# A nanobody against an ArsR family regulator

A histidine at the end of a helix, with a phenylalanine next to it, marks this site on an ArsR family transcriptional regulator from Lysinibacillus. All structures and binding changes here are a model's predictions, not observations.

Target: MTQSAVKYDVFQAIADPTRRNILQILAASDRPISNISEHFAISRTAVVKHLKILEQAELISAEKKGREKIYTLHSERLQEIEDWLQRMVEED

Starting nanobody: QVQLQESGGGLVQPGGSLRLSCAASGDISRLVIVGWYRQSPGKQRELVATILLAFFEDHVYSVKGRFTISRENAKNAWYLQMNSLKPEDTGVYYCHAERFGGPGSWGQGTQVTVSS

Computed backbone of the complex, before any changes:
């Protein structure tokens, strides 16, 4: 039985405006959570919850470098969104 | 590359106001982040205010309620309105821009001095 709803559905992960903004920040460069959270008025704890959702969807990953956890954007799951959009604009 | 030119810095008394301007030119397509940073003597450069350029609606945030960032798309410019200035706001203010997948660009900096 194939999964009909993946627990880290990429469309659900990007539905939230804050998560889309986080992805845009990471599209510019890899960065630690301290830098990501500087861009938002919400609490750091709330930012961490958003990052966990994006990480579970495999849109981002984290690697500990010294004292800091550095987040990186991964484009593989974004390709699913692009492919879906392409089918929508190609009539068949 | 993006070229950034700041203006509007200067000397001001405590309680005063200044408006900094940043004009962007060059390869301004695919900008993702624009903003202002400052560096006080002996300290690291720190974020003051930022705009995340979103598809539908920009996300605007300023670290201090006394400071407001705004953007004028038609002129490829953004502004930092600084009110109720204090001596601790003294420093060099830099405009900053980041593009998708590229390194950030910095202005040359403009001195803001709040004398007590």
């Amino acid at each position: 039985m194939t999964q009909s709803a993946v627990k880290y559905d990429v469309f659900q992960a990007i539905a939230d405006p804050t998560r889309r903004n986080i992805l845009q920040i990471l599209a510019a460069s890899d960065r630690p959570i301290s830098n990501i959270s500087e861009h938002f008025a919400i609490s750091r704890t709330a930012v961490v919850k958003h990052l966990k959702i994006l990480e579970q969807a495999e849109l981002i990953s984290a690697e500990k470098k010294g004292r800091e956890k550095i987040y990186t954007l991964h484009s593989e799951r974004l390709q699913e969104i692009e492919d879906w959009l392409q089918r929508m604009v190609e009539e068949d | 590359q993006v070229q950034l030119q700041e203006s509007g810095g200067g000397l001001v008394q405590p309680g005063g106001s200044l408006r900094l301007s940043c004009a962007a030119s060059g390869d301004i397509s695919r900008l993702v982040i624009v903003g202002w940073y400052r560096q006080s003597p002996g300290k690291q450069r720190e974020l003051v205010a930022t705009i995340l350029l979103a598809f539908f609606e920009d996300h605007v945030y300023s670290v201090k309620g006394r400071f407001t960032i705004s953007r004028e798309n038609a002129k490829n410019a953004w502004y930092l309105q600084m009110n109720s200035l204090k001596p601790e706001d003294t420093g060099v203010y830099y405009c900053h821009a980041e593009r998708f997948g590229g390194p950030g660009s910095w202005g040359q900096g403009t001195q803001v001095t709040v004398s007590s």

Numbering is sequential along each chain, not by an antibody scheme. Every mutation is in the nanobody and is made on the template, the best design so far.

## 1. Position 52

Problem: If the L52->I mutant were made, would it lose grip on the target?

Solution: No, its predicted grip tightens greatly. In CDR2, L52 packs against target N21, I25 and F40; isoleucine keeps these and adds Q24. Branching nearer the backbone probably fits this partly hydrophobic patch better. The mutant becomes the template.

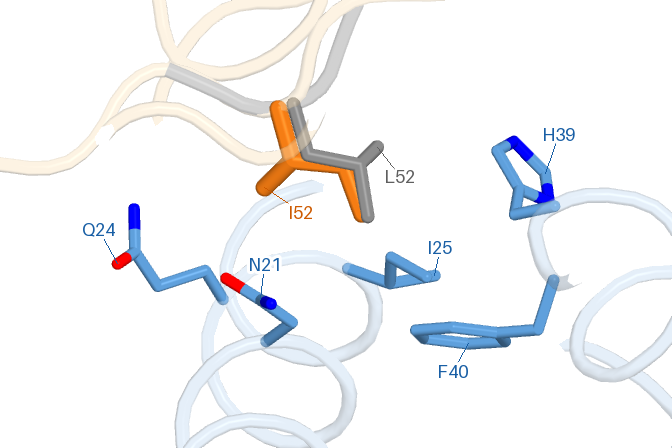
L52->I near target N21, Q24, I25, H39 and F40, with the old side chain gray, the new one orange and target residues blue. Dashes in these pictures mark polar contacts in a single prediction; the text follows the consensus of the predictions, so the two can differ.

## 2. Position 32

Problem: Does the V32->P mutant bind more tightly than the template?

Solution: No, much less tightly, the model predicts. CDR1's V32 rests on target Q24, whereas proline meets H39 in a different pose. Its rigid ring may reshape the loop.

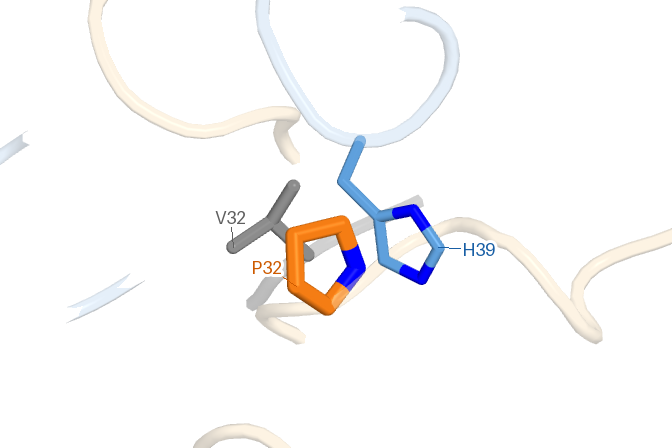
V32->P with target H39, the old binder laid onto the new pose.

## 3. Positions 54 and 101

Problem: Does A54->G/G101->R reduce binding?

Solution: No, it increases predicted binding. Position 54 in CDR2 only grazes target Q24 before and after, and position 101 in CDR3 keeps its backbone hydrogen bond to the backbone of target A27. These contacts do not explain the gain, and neither mutation can be credited alone. Both join I52 in the template.

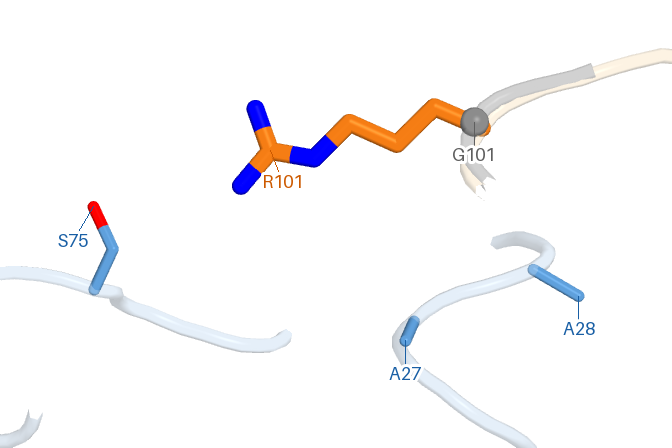
G101->R with target A27, A28 and S75.

## 4. Positions 52 and 101

Problem: Does I52->L/R101->G hurt binding?

Solution: Yes, it hurts predicted binding badly. The pose changes: L52 lies against target R20 and Q24, losing N21, I25 and F40, while G101 trades its hydrogen bond with target A27 for one with S75. The loss fits the earlier preference for isoleucine, though either reversal could contribute.

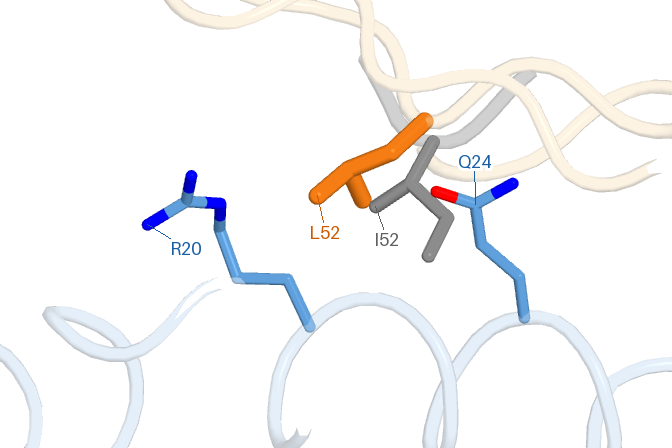
I52->L with target R20 and Q24, the old binder laid onto the new pose.

## 5. Position 100

Problem: Is F100->Y an upgrade over the template?

Solution: No, it is a sideways move for predicted binding. Either ring in CDR3 lies against target A27, and the added hydroxyl brings no evident benefit. The template keeps F100.

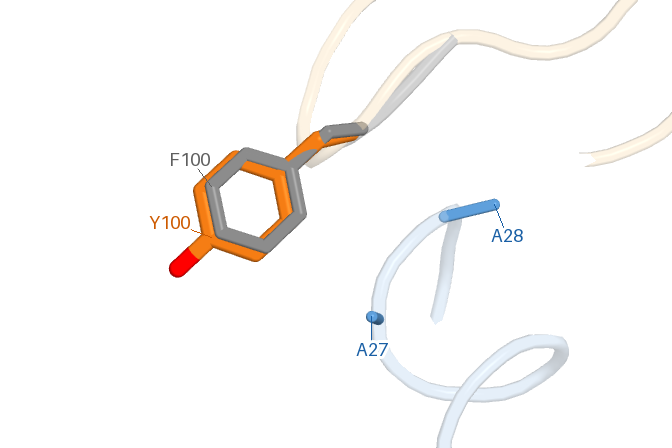
F100->Y with target A27 and A28.

## 6. Position 101

Problem: Would the R101->V mutant lose grip on the target?

Solution: Yes, its modelled grip loosens sharply. The backbone hydrogen bond to target A27 disappears, and valine merely brushes A27 and A28, although the nanobody's V32 gains target Q24. Glycine and arginine can both make that bond, so valine's branch beside the backbone may obstruct it.

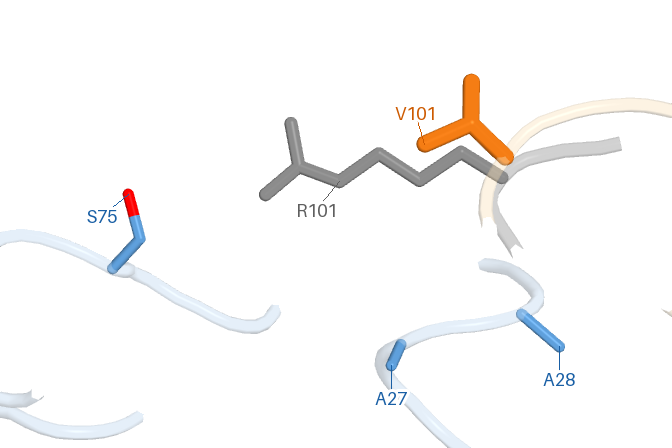
R101->V with target A27, A28 and S75.

## 7. Positions 53 and 100

Problem: Does the L53->G/F100->Y mutant bind more tightly than the template?

Solution: No, about as tightly in the prediction. CDR2's backbone hydrogen bond from position 53 to target Q24 survives without a side chain. Y100 keeps target A27 and adds packing and a hydrogen bond with Q24. Elsewhere, the nanobody's V32 shifts from target A28 to Q24, L47 gains H39, and I52 swaps F40 for H39. These changes may offset one another, and the template stands.

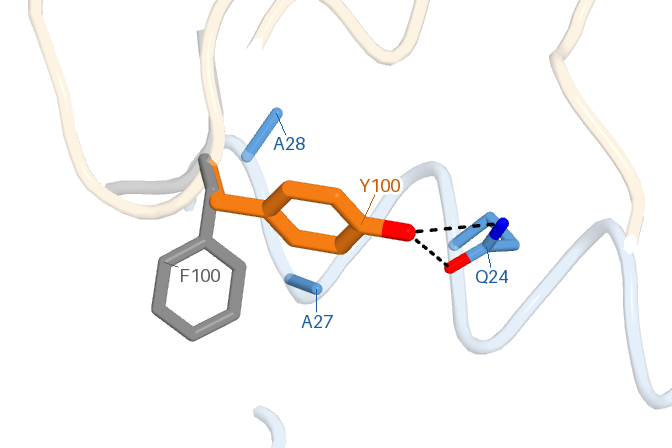
F100->Y with target Q24, A27 and A28.

## 8. Positions 50 and 100

Problem: Does T50->R/F100->V reduce binding?

Solution: Yes, it greatly reduces predicted binding. In the template, CDR2's T50 sits against target H39 and F100 against target A27. The mutant cannot be placed reliably, so its contacts are unknown. Crowding by arginine, loss of the aromatic ring, or both could be responsible.

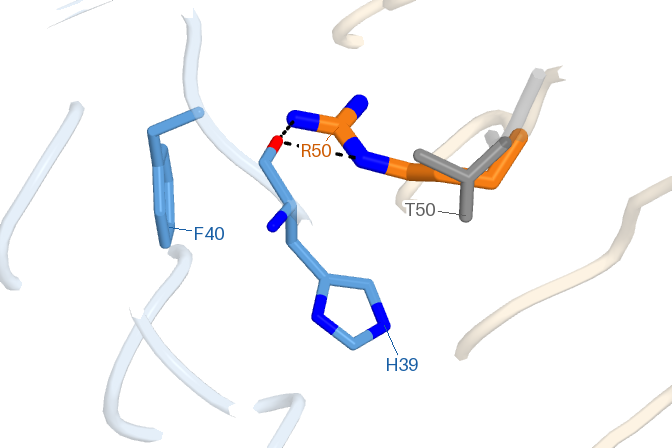
T50->R with target H39 and F40.

## 9. Position 50

Problem: Does T50->Q hurt binding?

Solution: Yes, predicted binding suffers heavily. Glutamine still packs against target H39 and even hydrogen-bonds to it, but the nanobody's framework residue L47 loses target E38. A longer side chain may push the surfaces apart here, costing more than the new bond returns.

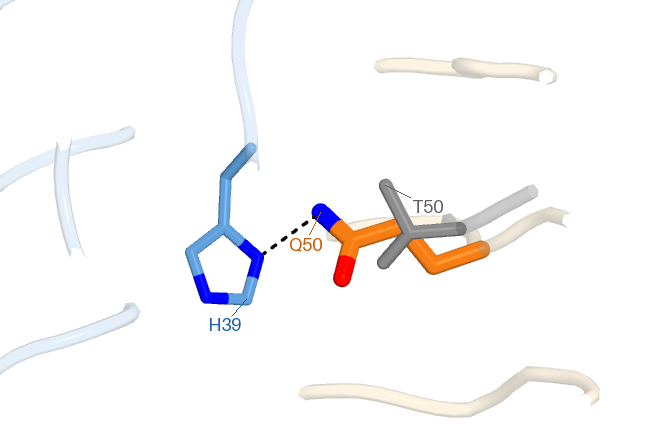
T50->Q with target H39.

## 10. Position 33

Problem: Is I33->L an upgrade over the template?

Solution: No, it is a predicted downgrade. Both isomers in CDR1 touch target I25, so the contacts do not explain the loss. Isoleucine's shape may simply match that hydrophobic surface better.

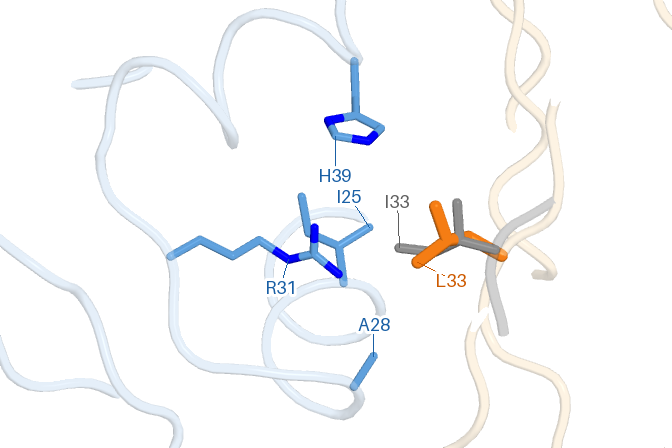
I33->L with target I25, A28, R31 and H39.

## 11. Position 101

Problem: If the R101->Q mutant were made, would its grip loosen?

Solution: No, its computed grip stays about the same. Glutamine preserves the backbone hydrogen bond to target A27, and the nanobody's V32 picks up target Q24. Positive charge therefore seems unnecessary at 101. The template retains R101.

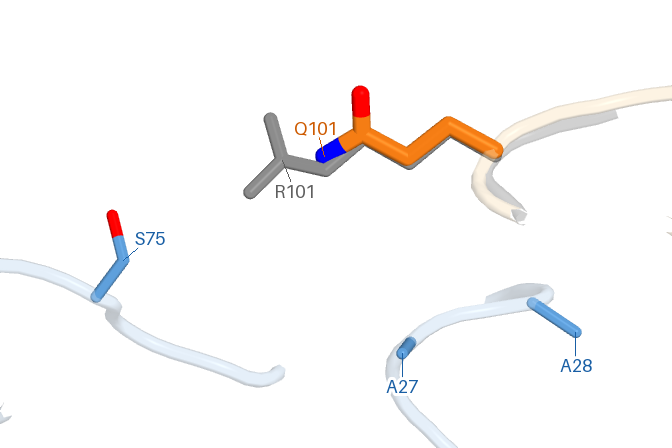
R101->Q with target A27, A28 and S75.

## 12. Position 52

Problem: Does the I52->V mutant bind more tightly than the template?

Solution: No, it is expected to bind less tightly. Valine holds target N21, Q24 and I25 but misses F40, while the nanobody's V32 gains Q24. Being a carbon smaller, valine probably fills the patch less well. The F40 contact may not be the whole reason, since mutant 7 loses it without a net penalty.

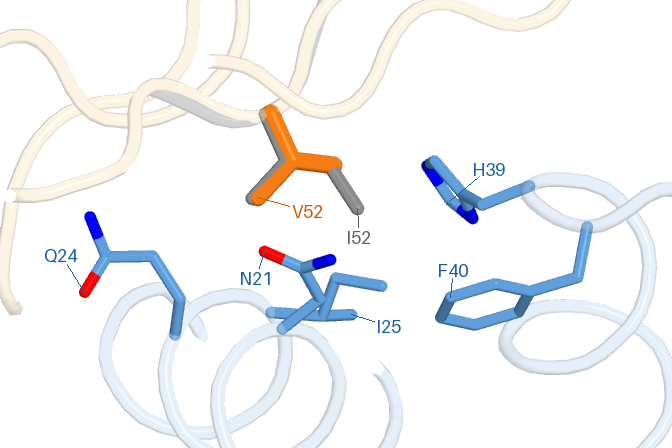
I52->V with target N21, Q24, I25, H39 and F40.

## 13. Position 59

Problem: Does H59->T reduce binding?

Solution: Yes, the predicted reduction is large. CDR2's H59 lies against target N21 and F40 and hydrogen-bonds to the backbone of H39. Threonine packs and hydrogen-bonds with N21 alone. It seems too short to replace a ring that offers both a packing face and a distant polar atom.

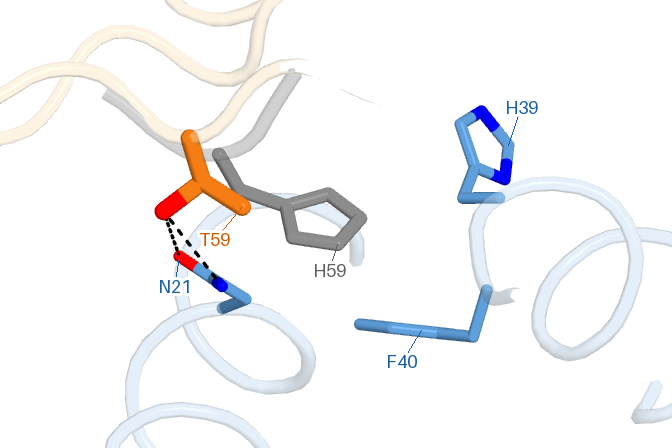
H59->T with target N21, H39 and F40.

## 14. Position 32

Problem: Does V32->I hurt binding?

Solution: No, predicted binding is essentially unchanged. V32 touches target A28 in this template; isoleucine also reaches A27, while the nanobody's I52 loses target F40. There appears to be room for the extra carbon but no net reward, so V32 stays.

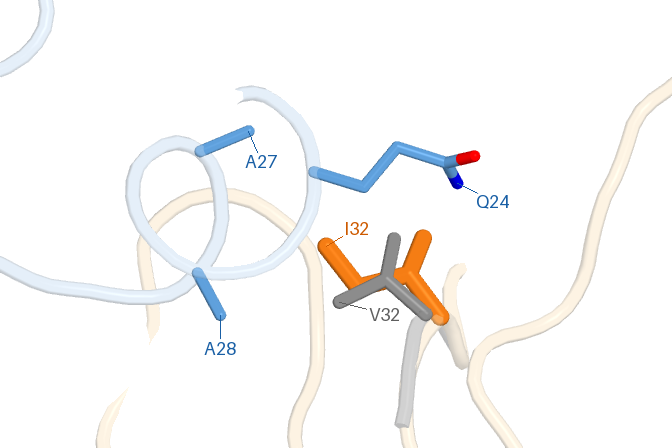
V32->I with target Q24, A27 and A28.

## 15. Positions 55 and 100

Problem: Is F55->V/F100->Y an upgrade over the template?

Solution: No, the model has it roughly level. Neither residue at CDR2 position 55 makes lasting contact with the target, Y100 rests on target A27 as F100 does, and the nanobody's V32 adds target Q24. Since F100->Y alone is neutral, the ring at 55 looks dispensable. The template is unchanged.

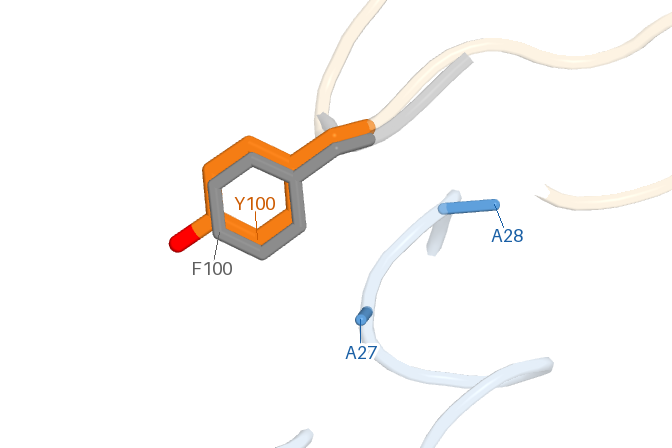
F100->Y with target A27 and A28.

## 16. Positions 53 and 55

Problem: Would the L53->G/F55->D mutant lose grip on the target?

Solution: No, its predicted grip holds about steady, and the template stays. G53 only skims target Q24, losing the backbone hydrogen bond, and D55 finds no stable partner. The nanobody's V32 moves from target A28 to Q24, L47 and I52 gain H39, and I52 loses N21 and F40. The new packing may compensate for the losses.

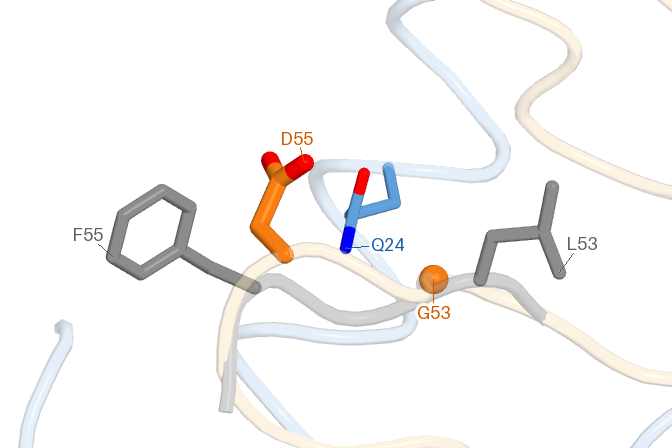
L53->G/F55->D with target Q24.

## 17. Position 33

Problem: Does the I33->Y mutant bind more tightly than the template?

Solution: No, far less tightly by the model's estimate. Tyrosine leaves target I25 and lies against H39 instead. Together with the leucine result, this suggests a snug space suited to isoleucine's shape.

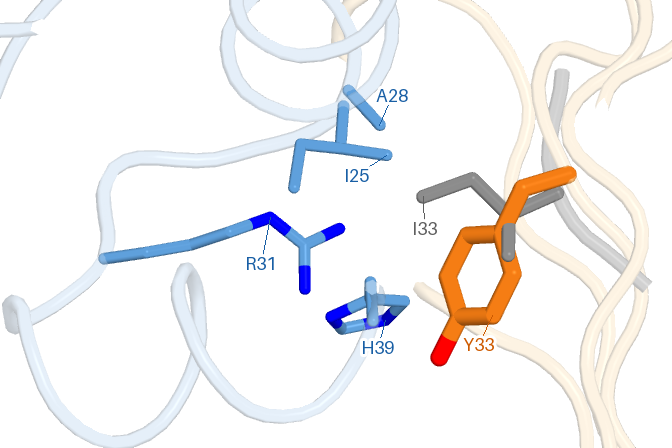
I33->Y with target I25, A28, R31 and H39.

## What the target wants

The best design is mutant 3, carrying L52->I/A54->G/G101->R. It is predicted to bind far better than the starting nanobody, with moderate confidence in the modelled interface.

Final nanobody: QVQLQESGGGLVQPGGSLRLSCAASGDISRLVIVGWYRQSPGKQRELVATIILGFFEDHVYSVKGRFTISRENAKNAWYLQMNSLKPEDTGVYYCHAERFRGPGSWGQGTQVTVSS

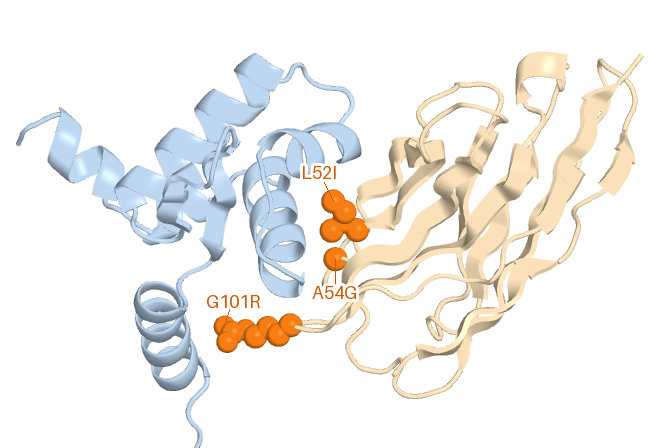
The final complex, target pale blue and binder pale orange, with side chains that differ from the start as orange spheres.

The predictions favor isoleucine at nanobody positions 33 and 52, packing on target I25 and the surface around it. They favor compact threonine at 50 against target H39, and histidine at 59 to reach F40 and the H39 backbone. At 101, arginine or glutamine preserves the backbone hydrogen bond to target A27. The nanobody's E98 forms a salt bridge with target R31, and framework residues L47 and Y61 cover the target from E38 to A41, though none of these is tested by mutation.

The nanobody tolerates valine or isoleucine at 32 and phenylalanine or tyrosine at 100, and the side chains at 53 and 55 seem to matter little. The predictions argue against proline at 32, leucine or tyrosine at 33, longer side chains at 50, leucine or valine at 52, threonine at 59 and valine at 101. On this surface, they favor close fit over extra hydrogen bonds.